The starting design is a 74-residue minibinder directed at a bacterial sugar isomerase. Every structure and outcome described here is a computed view of the interface, not a laboratory measurement.

Target sequence: MRKMRLGMHSYTLHLWGFGQNWGIHDKPYAKTFDLFKLMDYAVEWGLDGLHITGTDLETKDDARLAEVAAAAKERGLYLEYNCSLNEEFDTRLNETFESAVTVASKLNAELVKFSLDIRRERPLYGSCFQPTVMRQLAGIYDQIKKAIPTIEKFGIPVALENHTETYADEILWLVDKVNHPLVQVCVDTVNSFGVLEGPQAAVEKLASRAICNHFCDHQLSRDQYGARFHGVAIGDGDIDVQKVLDLIRRVSPTDKITFEIEWDMENDTLEEAKAKQMDACIRSIRYLRDVLKVGREDELVDLYCNK

Starting design: MRYKPIGIPPDPDGSDDGGGGFYWRFVPVTDDDDEDDDVLEFKVRTFKDFVLSMPTSVLRNILTDEQIEAIRNS

The predicted pose of the binder on its target:
Amino acid sequence: MRKMRLGMHSYTLHLWGFGQNWGIHDKPYAKTFDLFKLMDYAVEWGLDGLHITGTDLETKDDARLAEVAAAAKERGLYLEYNCSLNEEFDTRLNETFESAVTVASKLNAELVKFSLDIRRERPLYGSCFQPTVMRQLAGIYDQIKKAIPTIEKFGIPVALENHTETYADEILWLVDKVNHPLVQVCVDTVNSFGVLEGPQAAVEKLASRAICNHFCDHQLSRDQYGARFHGVAIGDGDIDVQKVLDLIRRVSPTDKITFEIEWDMENDTLEEAKAKQMDACIRSIRYLRDVLKVGREDELVDLYCNK
Amino acid sequence: MRYKPIGIPPDPDGSDDGGGGFYWRFVPVTDDDDEDDDVLEFKVRTFKDFVLSMPTSVLRNILTDEQIEAIRNS
Repeated sequence: MRKMRLGMHSYTLHLWGFGQNWGIHDKPYAKTFDLFKLMDYAVEWGLDGLHITGTDLETKDDARLAEVAAAAKERGLYLEYNCSLNEEFDTRLNETFESAVTVASKLNAELVKFSLDIRRERPLYGSCFQPTVMRQLAGIYDQIKKAIPTIEKFGIPVALENHTETYADEILWLVDKVNHPLVQVCVDTVNSFGVLEGPQAAVEKLASRAICNHFCDHQLSRDQYGARFHGVAIGDGDIDVQKVLDLIRRVSPTDKITFEIEWDMENDTLEEAKAKQMDACIRSIRYLRDVLKVGREDELVDLYCNK
Repeated sequence: MRYKPIGIPPDPDGSDDGGGGFYWRFVPVTDDDDEDDDVLEFKVRTFKDFVLSMPTSVLRNILTDEQIEAIRNS
């Protein structure tokens, strides 16, 4: 059984100010501890690395990037750099393909991951290869093609993520058209719910191309507005996470699992939601290490990040 | 009876956590549906494939037994 390193997507603690300011909020959640303290927690939690964003960096000047790179190296943590092409609510995630690999080089990050931010109108969900989506993908192809010399210069892989607005086959169309060893897939194990593509089916299509993953668990539920899916701690949801992991171990060209918990605040106060999110984070690390046998085998240190 | 999914915007007063989440409703295909036949057929097939890919116990979180049976047989 191939040994897998364990990393955390910083969005797992988004209510604590990390990862991304998502949704309709005009103001990011405040950090009560900084990225360097998060790195300390990552070490104490037995993680091998972090998947970080421009929101975690706060600024992208050379001195800041060198400081972050040095801090991660000193702690023995790998970094992955998570980007968006056109994020509208947290523009600190935004990069071009060229600027992303440049920043990643200065961070000593192992790869960059891109959310493509494809716009798909809701009446067209359930319609693969929709013309308006394909025009956007063709435009992104042109951007990647222009960036290839810069990507090759730095030798940093670019992973294109299946997001909630795209089908697996649409991402594969783009990756196949680019046809470059440094431009591959990031498989998110739950985003296919956004287009009602079965999670296992999407992972089966993407896993052999996935140099990066977002390993998640979600629960399907129903309320007065209809059916929805939402993030839960790894092991608590409706995804067969063992089956997904086994496939990634068998076929993916990566030795890393990057877990992500997309915790909803729902009707909780911010403080209640933050506490539940932290608990879900810690329970997920325990499940990944103890049940799924990902990452380090030694005893998990019981430490709260806000102390 | 065939079913198609409809994506629904989050309720502006509702439970949206600001993540841009989607709600889905699953509605019968009716004679009043004027969608292009190829688009409609794709939606119906894609949703059927989704239902076939999931355990019945999970599907019961979002569908009735009658809907599950109808979709599986459509």

The binder meets the target mainly through its second strand and two helices. On that strand, Trp24 makes a backbone hydrogen bond with target Ala227 and lies against target Tyr125 and Gly194 to Leu196. The first helix sets Phe47 and Phe50 against target Leu196, while the second brings Asn61 and Ile62 to target Leu220. Each mutant is made from, and compared with, the best design so far, called the reference.

## Mutant 1: Gly20 and Phe50

Tryptophan in place of Gly20, together with valine in place of Phe50, is predicted to weaken binding. In the reference, loop residue Gly20 has no steady contact, whereas Phe50 covers target Phe193, Leu196 and Gly198. The mutant cannot be placed on the target with confidence. Valine may be too small for that patch, or tryptophan too bulky for the loop, and neither change is kept.

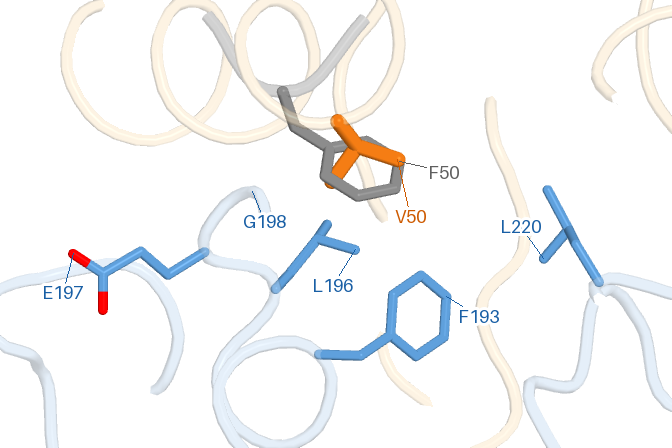
Valine in place of binder Phe50 near target Phe193, Leu196 and Gly198, with the old side chain gray, the new one orange and the target's residues blue. Here and below, any dashes link polar atoms that lie close in one sampled model; some don't hold up in repeat predictions, and the text doesn't count them.

## Mutant 2: Lys43

Isoleucine in place of Lys43 leaves predicted binding about the same. Either side chain, projecting from the first helix, rests against target Gly126, which suggests that this contact needs no positive charge. Binder Phe22 loses touch with target Arg122 at no evident cost. The starting design remains the reference.

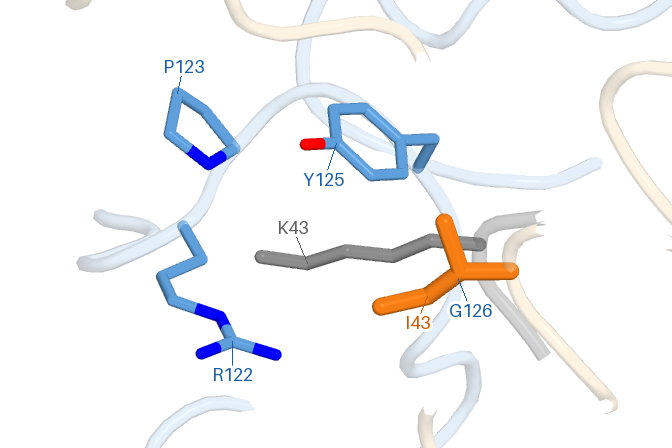
Isoleucine in place of binder Lys43, beside target Arg122, Pro123, Tyr125 and Gly126.

## Mutant 3: Gly20 and Phe22

With serine in place of Gly20 and tryptophan in place of Phe22, binding is predicted to hold level. The serine only grazes a group of target residues that includes His218, Phe229 and Asp264. On the second strand, tryptophan meets target Arg122 and Tyr125 just as phenylalanine does, so the larger ring finds no new partner. Neither change is carried forward.

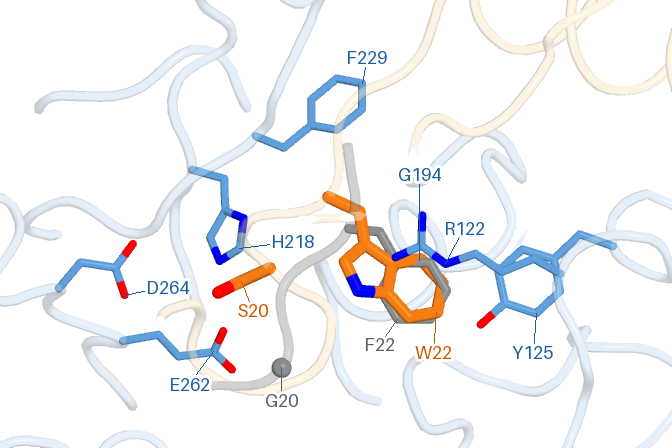
Serine in place of binder Gly20 and tryptophan in place of Phe22, with target Arg122, Tyr125, His218, Phe229 and Asp264.

## Mutant 4: Gly18 and Phe26

Alanine in place of Gly18 and isoleucine in place of Phe26 make little difference to predicted binding. Loop position 18 trades a glancing contact with target Trp22 for one with Asp264, and strand position 26 loses its hold on target Ala227. Binder Asn61 also stops resting on target Leu220, while binder Asp17 is no longer close to the like charge of target Asp264. Lost packing and relieved repulsion may offset each other. The reference stands.

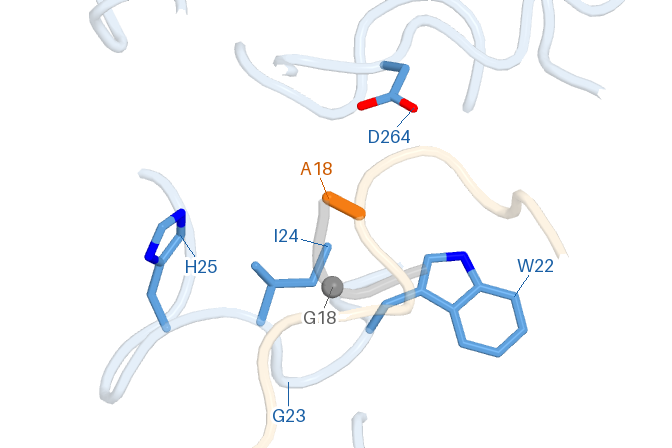
Alanine in place of binder Gly18, near target Trp22, Gly23 and Asp264.

## Mutant 5: Lys43

Leucine in place of Lys43 is predicted neither to strengthen nor to weaken binding. Leucine gives up the contact with target Gly126. Elsewhere, binder Trp24 gains a hydrogen bond to the backbone of target Phe193, and binder Phe22 leaves target Arg122. Taken with the isoleucine result, this suggests that side chain 43 contributes little in this setting. Lysine stays.

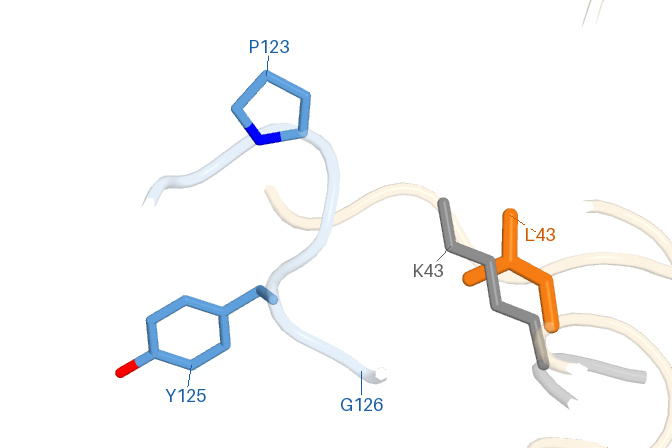
Leucine in place of binder Lys43, with target Pro123, Tyr125 and Gly126.

## Mutant 6: Ile62

Asparagine in place of Ile62 is predicted to weaken binding. From the second helix, isoleucine nestles against target Leu220 and Ala227, and its backbone hydrogen-bonds to target Arg222. No reliable arrangement emerges for the mutant. A polar amide is costly to bury without hydrogen-bond partners, so it probably suits this nonpolar spot poorly. Isoleucine is retained.

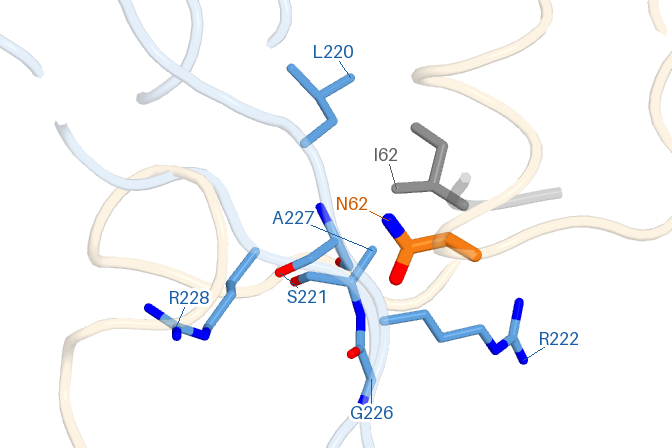
Asparagine in place of binder Ile62, laid onto the reference pose beside target Leu220, Arg222 and Ala227.

## Mutant 7: Gly7

Arginine in place of Gly7 is predicted to strengthen binding greatly. The glycine, on the first strand, only brushes target Arg122. Arginine lies along target Tyr125 and hydrogen-bonds to the backbone of target Gly194. Its long nonpolar stem and hydrogen-donating tip seem well matched to an aromatic ring with a backbone carbonyl nearby.

The effect also reaches the second strand. Binder Phe22 leaves target Arg122 for Phe193 and Phe229, and pairs its backbone with that of Phe229. Some of the gain may therefore come from a better-seated strand. This mutant becomes the reference.

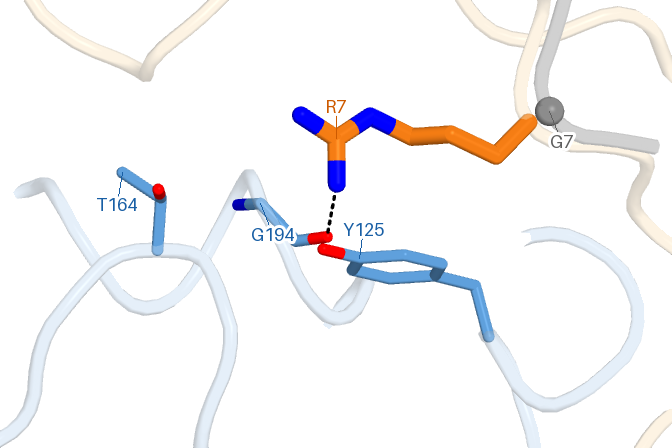
Arginine in place of binder Gly7, with target Tyr125, Thr164 and Gly194.

## Mutant 8: Gly21

Threonine in place of Gly21 is predicted to strengthen binding. Where glycine merely skims target Phe229 and His230, threonine forms a hydrogen bond with target Asp264. Next door, the backbone of binder Gly20 bonds to target His218, and binder Phe22 adds contacts with target Thr164 and His218, although binder Tyr23 loses target Ala227. Threonine favors an extended backbone, so it may steady the second strand as well as supply a hydroxyl. The new reference carries Arg7 and Thr21.

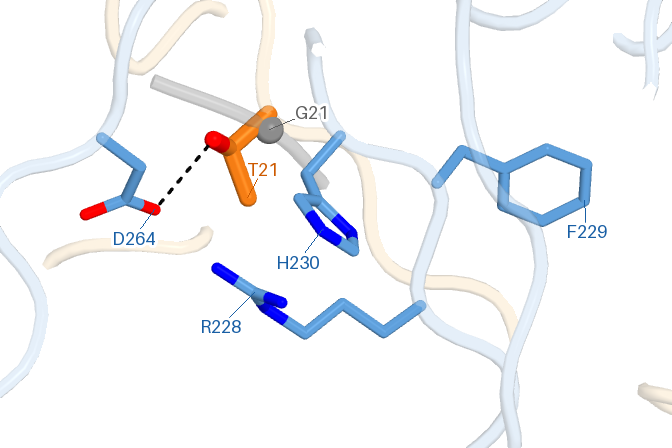
Threonine in place of binder Gly21, near target Phe229, His230 and Asp264.

## Mutant 9: Asn61

Histidine in place of Asn61 is predicted to weaken binding sharply. On the second helix, both residues touch target Leu220 and hydrogen-bond to its backbone and to target Asp238. Only a backbone hydrogen bond with target Arg222 disappears. The larger ring may nudge the helix, but the contacts do not explain so large a drop. The reference keeps asparagine.

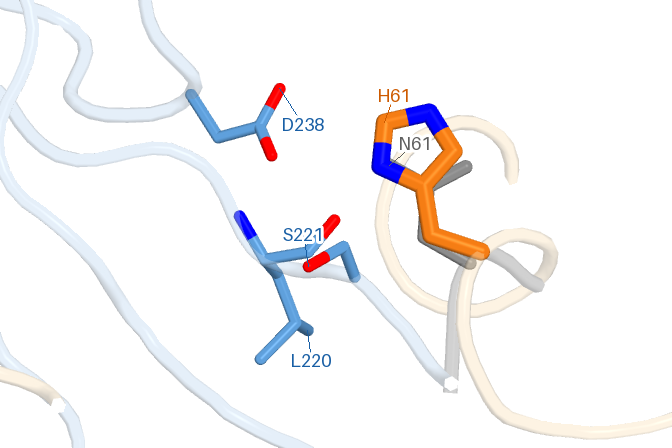
Histidine in place of binder Asn61, beside target Leu220, Ser221 and Asp238.

## Mutant 10: Lys43 and Asn61

Combining glutamine in place of Lys43 with leucine in place of Asn61 is predicted to weaken binding greatly. In the current reference, Lys43 touches target Gly126 and hydrogen-bonds to the backbone of target Pro123. The mutant's position on the target is uncertain. Leucine's side chain cannot hydrogen-bond to target Asp238 as asparagine can, which makes position 61 a plausible cause, but the loss of lysine may also count. Both changes are dropped.

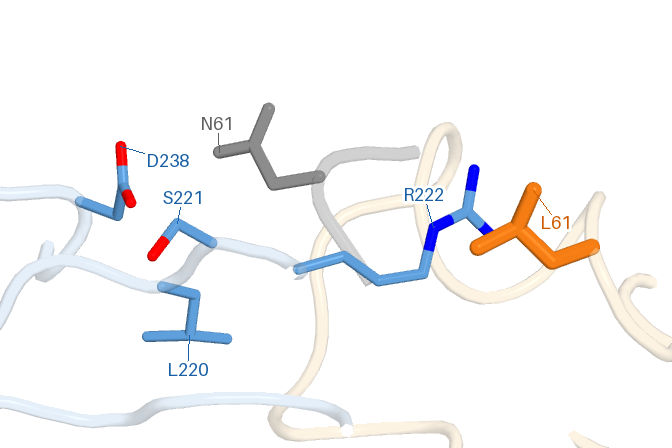
Leucine in place of binder Asn61, overlaid on the reference pose with target Leu220, Arg222 and Asp238.

## Mutant 11: Leu63

With tyrosine in place of Leu63, binding is predicted to weaken severely. The leucine, in the loop just after Ile62, makes only faint contact with target Arg222, yet the mutant yields no trustworthy complex. Interface contacts do not account for this. Perhaps leucine supports the binder's own fold in a way that the larger tyrosine cannot. The change is set aside.

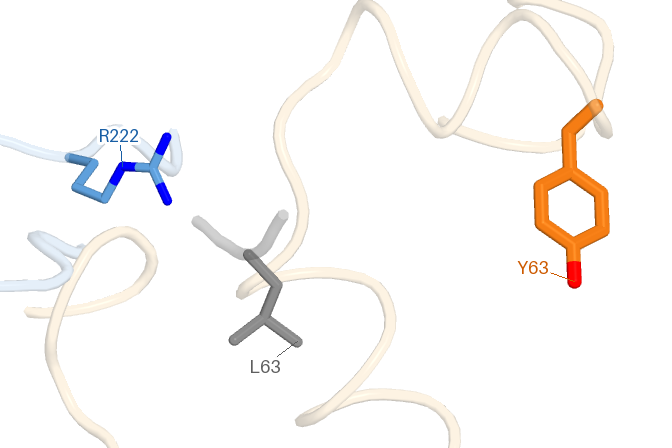
Tyrosine in place of binder Leu63, laid onto the reference pose near target Arg222.

## Mutant 12: Asp11 and Phe47

Asparagine in place of Asp11, paired with leucine in place of Phe47, is predicted to strengthen binding. Loop position 11 goes from no steady contact to a light touch on target Ile24, and leucine keeps the first helix's contact with target Leu196. Binder Thr46 now also reaches Leu196, and binder Asp17 meets target Phe89. The smaller side chain may let the helix settle closer, or removing a charge may help the loop, but the two effects cannot be separated. Both changes enter the reference.

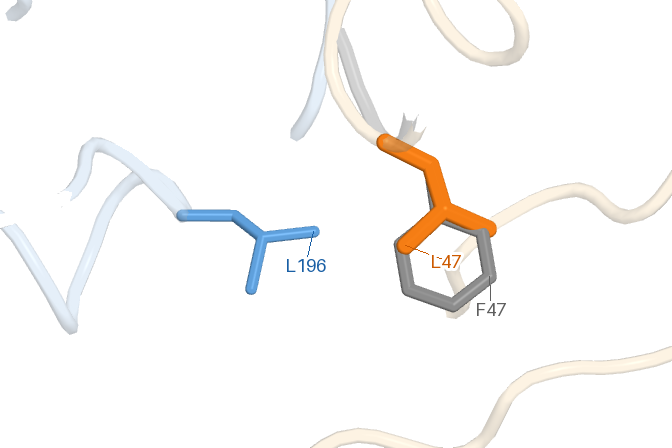
Leucine in place of binder Phe47, with target Leu196.

## Mutant 13: Tyr23

Arginine in place of Tyr23 leaves predicted binding essentially unchanged. On the second strand, tyrosine hydrogen-bonds to target Asp223 and Arg228 and lies against both and Tyr225. Arginine forms a salt bridge with target Asp223, but loses Tyr225 and brings its positive charge close to Arg228. Binder Asp17 also loses target Phe89. The new attraction probably just balances these costs, and tyrosine stays.

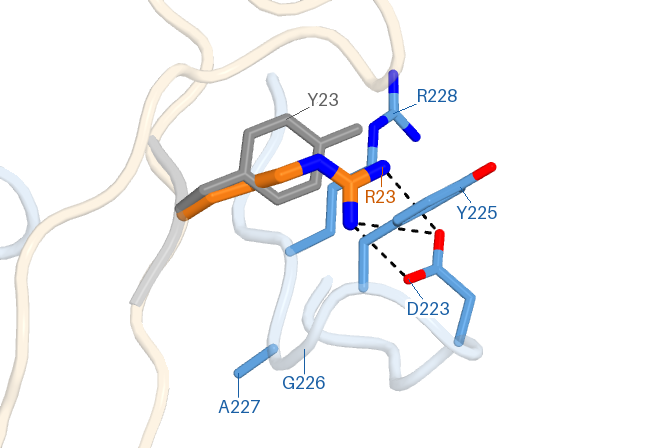
Arginine in place of binder Tyr23, among target Asp223, Tyr225 and Arg228.

## Mutant 14: Phe50

Valine in place of Phe50, this time alone, is predicted to weaken binding greatly. The ring reaches from the first helix across target Phe193, Leu196, Glu197, Gly198 and Phe229, and without it the binder finds no dependable placement. Valine is probably too short to span this surface, and it is also less at home in a helix. This change could thus have caused the first mutant's decline, though that mutant had a different reference. Phenylalanine is kept.

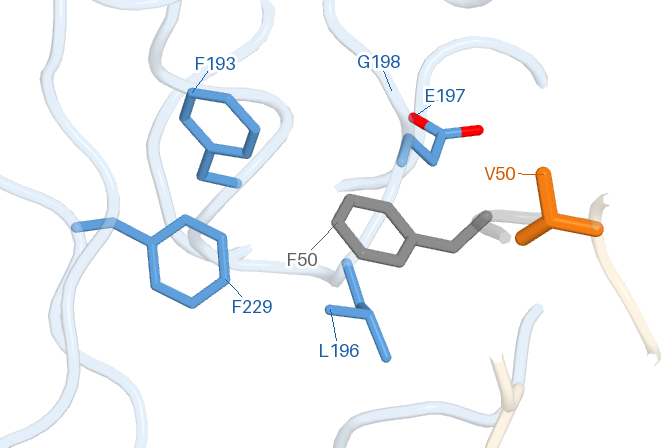
Valine in place of binder Phe50, superimposed on the reference pose with target Phe193, Leu196 and Phe229.

## Mutant 15: Trp24

Leucine in place of Trp24 is predicted to weaken binding by a wide margin. From the second strand, tryptophan contacts target Tyr125, Val195, Leu196 and Phe229, hydrogen-bonds to the backbone of Phe193 and pairs its own backbone with Ala227. The mutant complex is too uncertain to read. Leucine is hydrophobic too, but lacks the broad ring and its hydrogen-bond donor, a likely reason for the loss. The reference is unchanged.

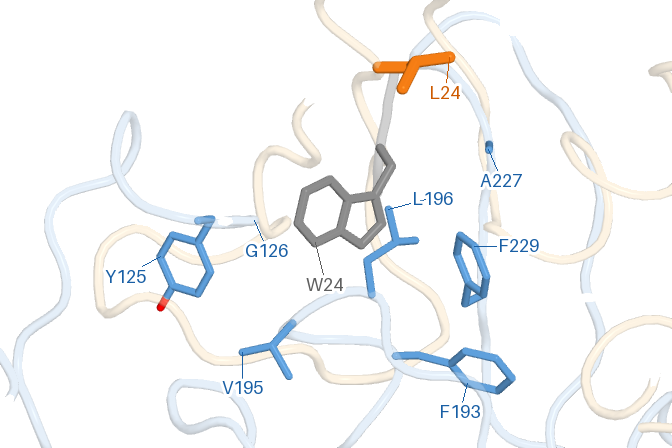
Leucine in place of binder Trp24, laid onto the reference pose among target Tyr125, Phe193, Leu196 and Phe229.

## What the target wants

The best design of the series is mutant 12, which carries Arg7, Asn11, Thr21 and Leu47. Its interface is modelled with confidence, and it is predicted to bind far more strongly than the starting design.

Final design: MRYKPIRIPPNPDGSDDGGGTFYWRFVPVTDDDDEDDDVLEFKVRTLKDFVLSMPTSVLRNILTDEQIEAIRNS

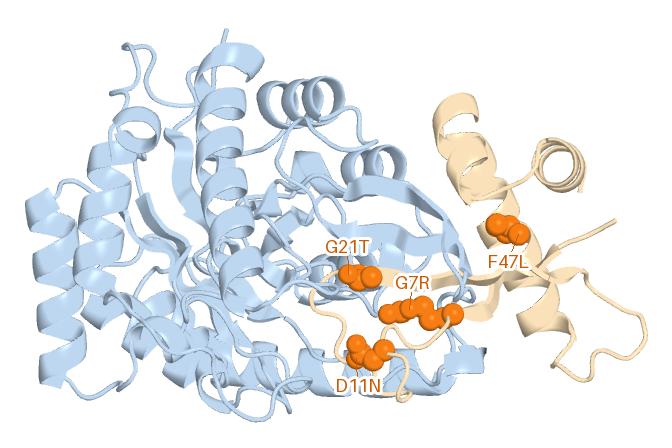
The whole final complex, with the target pale blue, the binder pale orange and the side chains that differ from the start as orange spheres.

The predictions favor large aromatic side chains at binder positions 24 and 50, covering the target surface around Phe193, Leu196 and Phe229, with the second strand paired to the backbone of target Ala227 and Phe229. Around that core they favor side chains that reach specific partners: arginine at 7 for target Tyr125 and Gly194, and threonine at 21 for target Asp264. On the second helix they prefer asparagine at 61, bonded to target Asp238, and nonpolar isoleucine at 62 against target Leu220. Binder Asn11 and Leu47 are supported only as a pair.

Binder position 23 tolerates arginine, and position 43 tolerates isoleucine or leucine in the starting design, all without predicted gain. The predictions argue against shrinking binder Trp24 or Phe50, putting a polar amide at 62, exchanging Asn61 for histidine, or placing tyrosine at 63.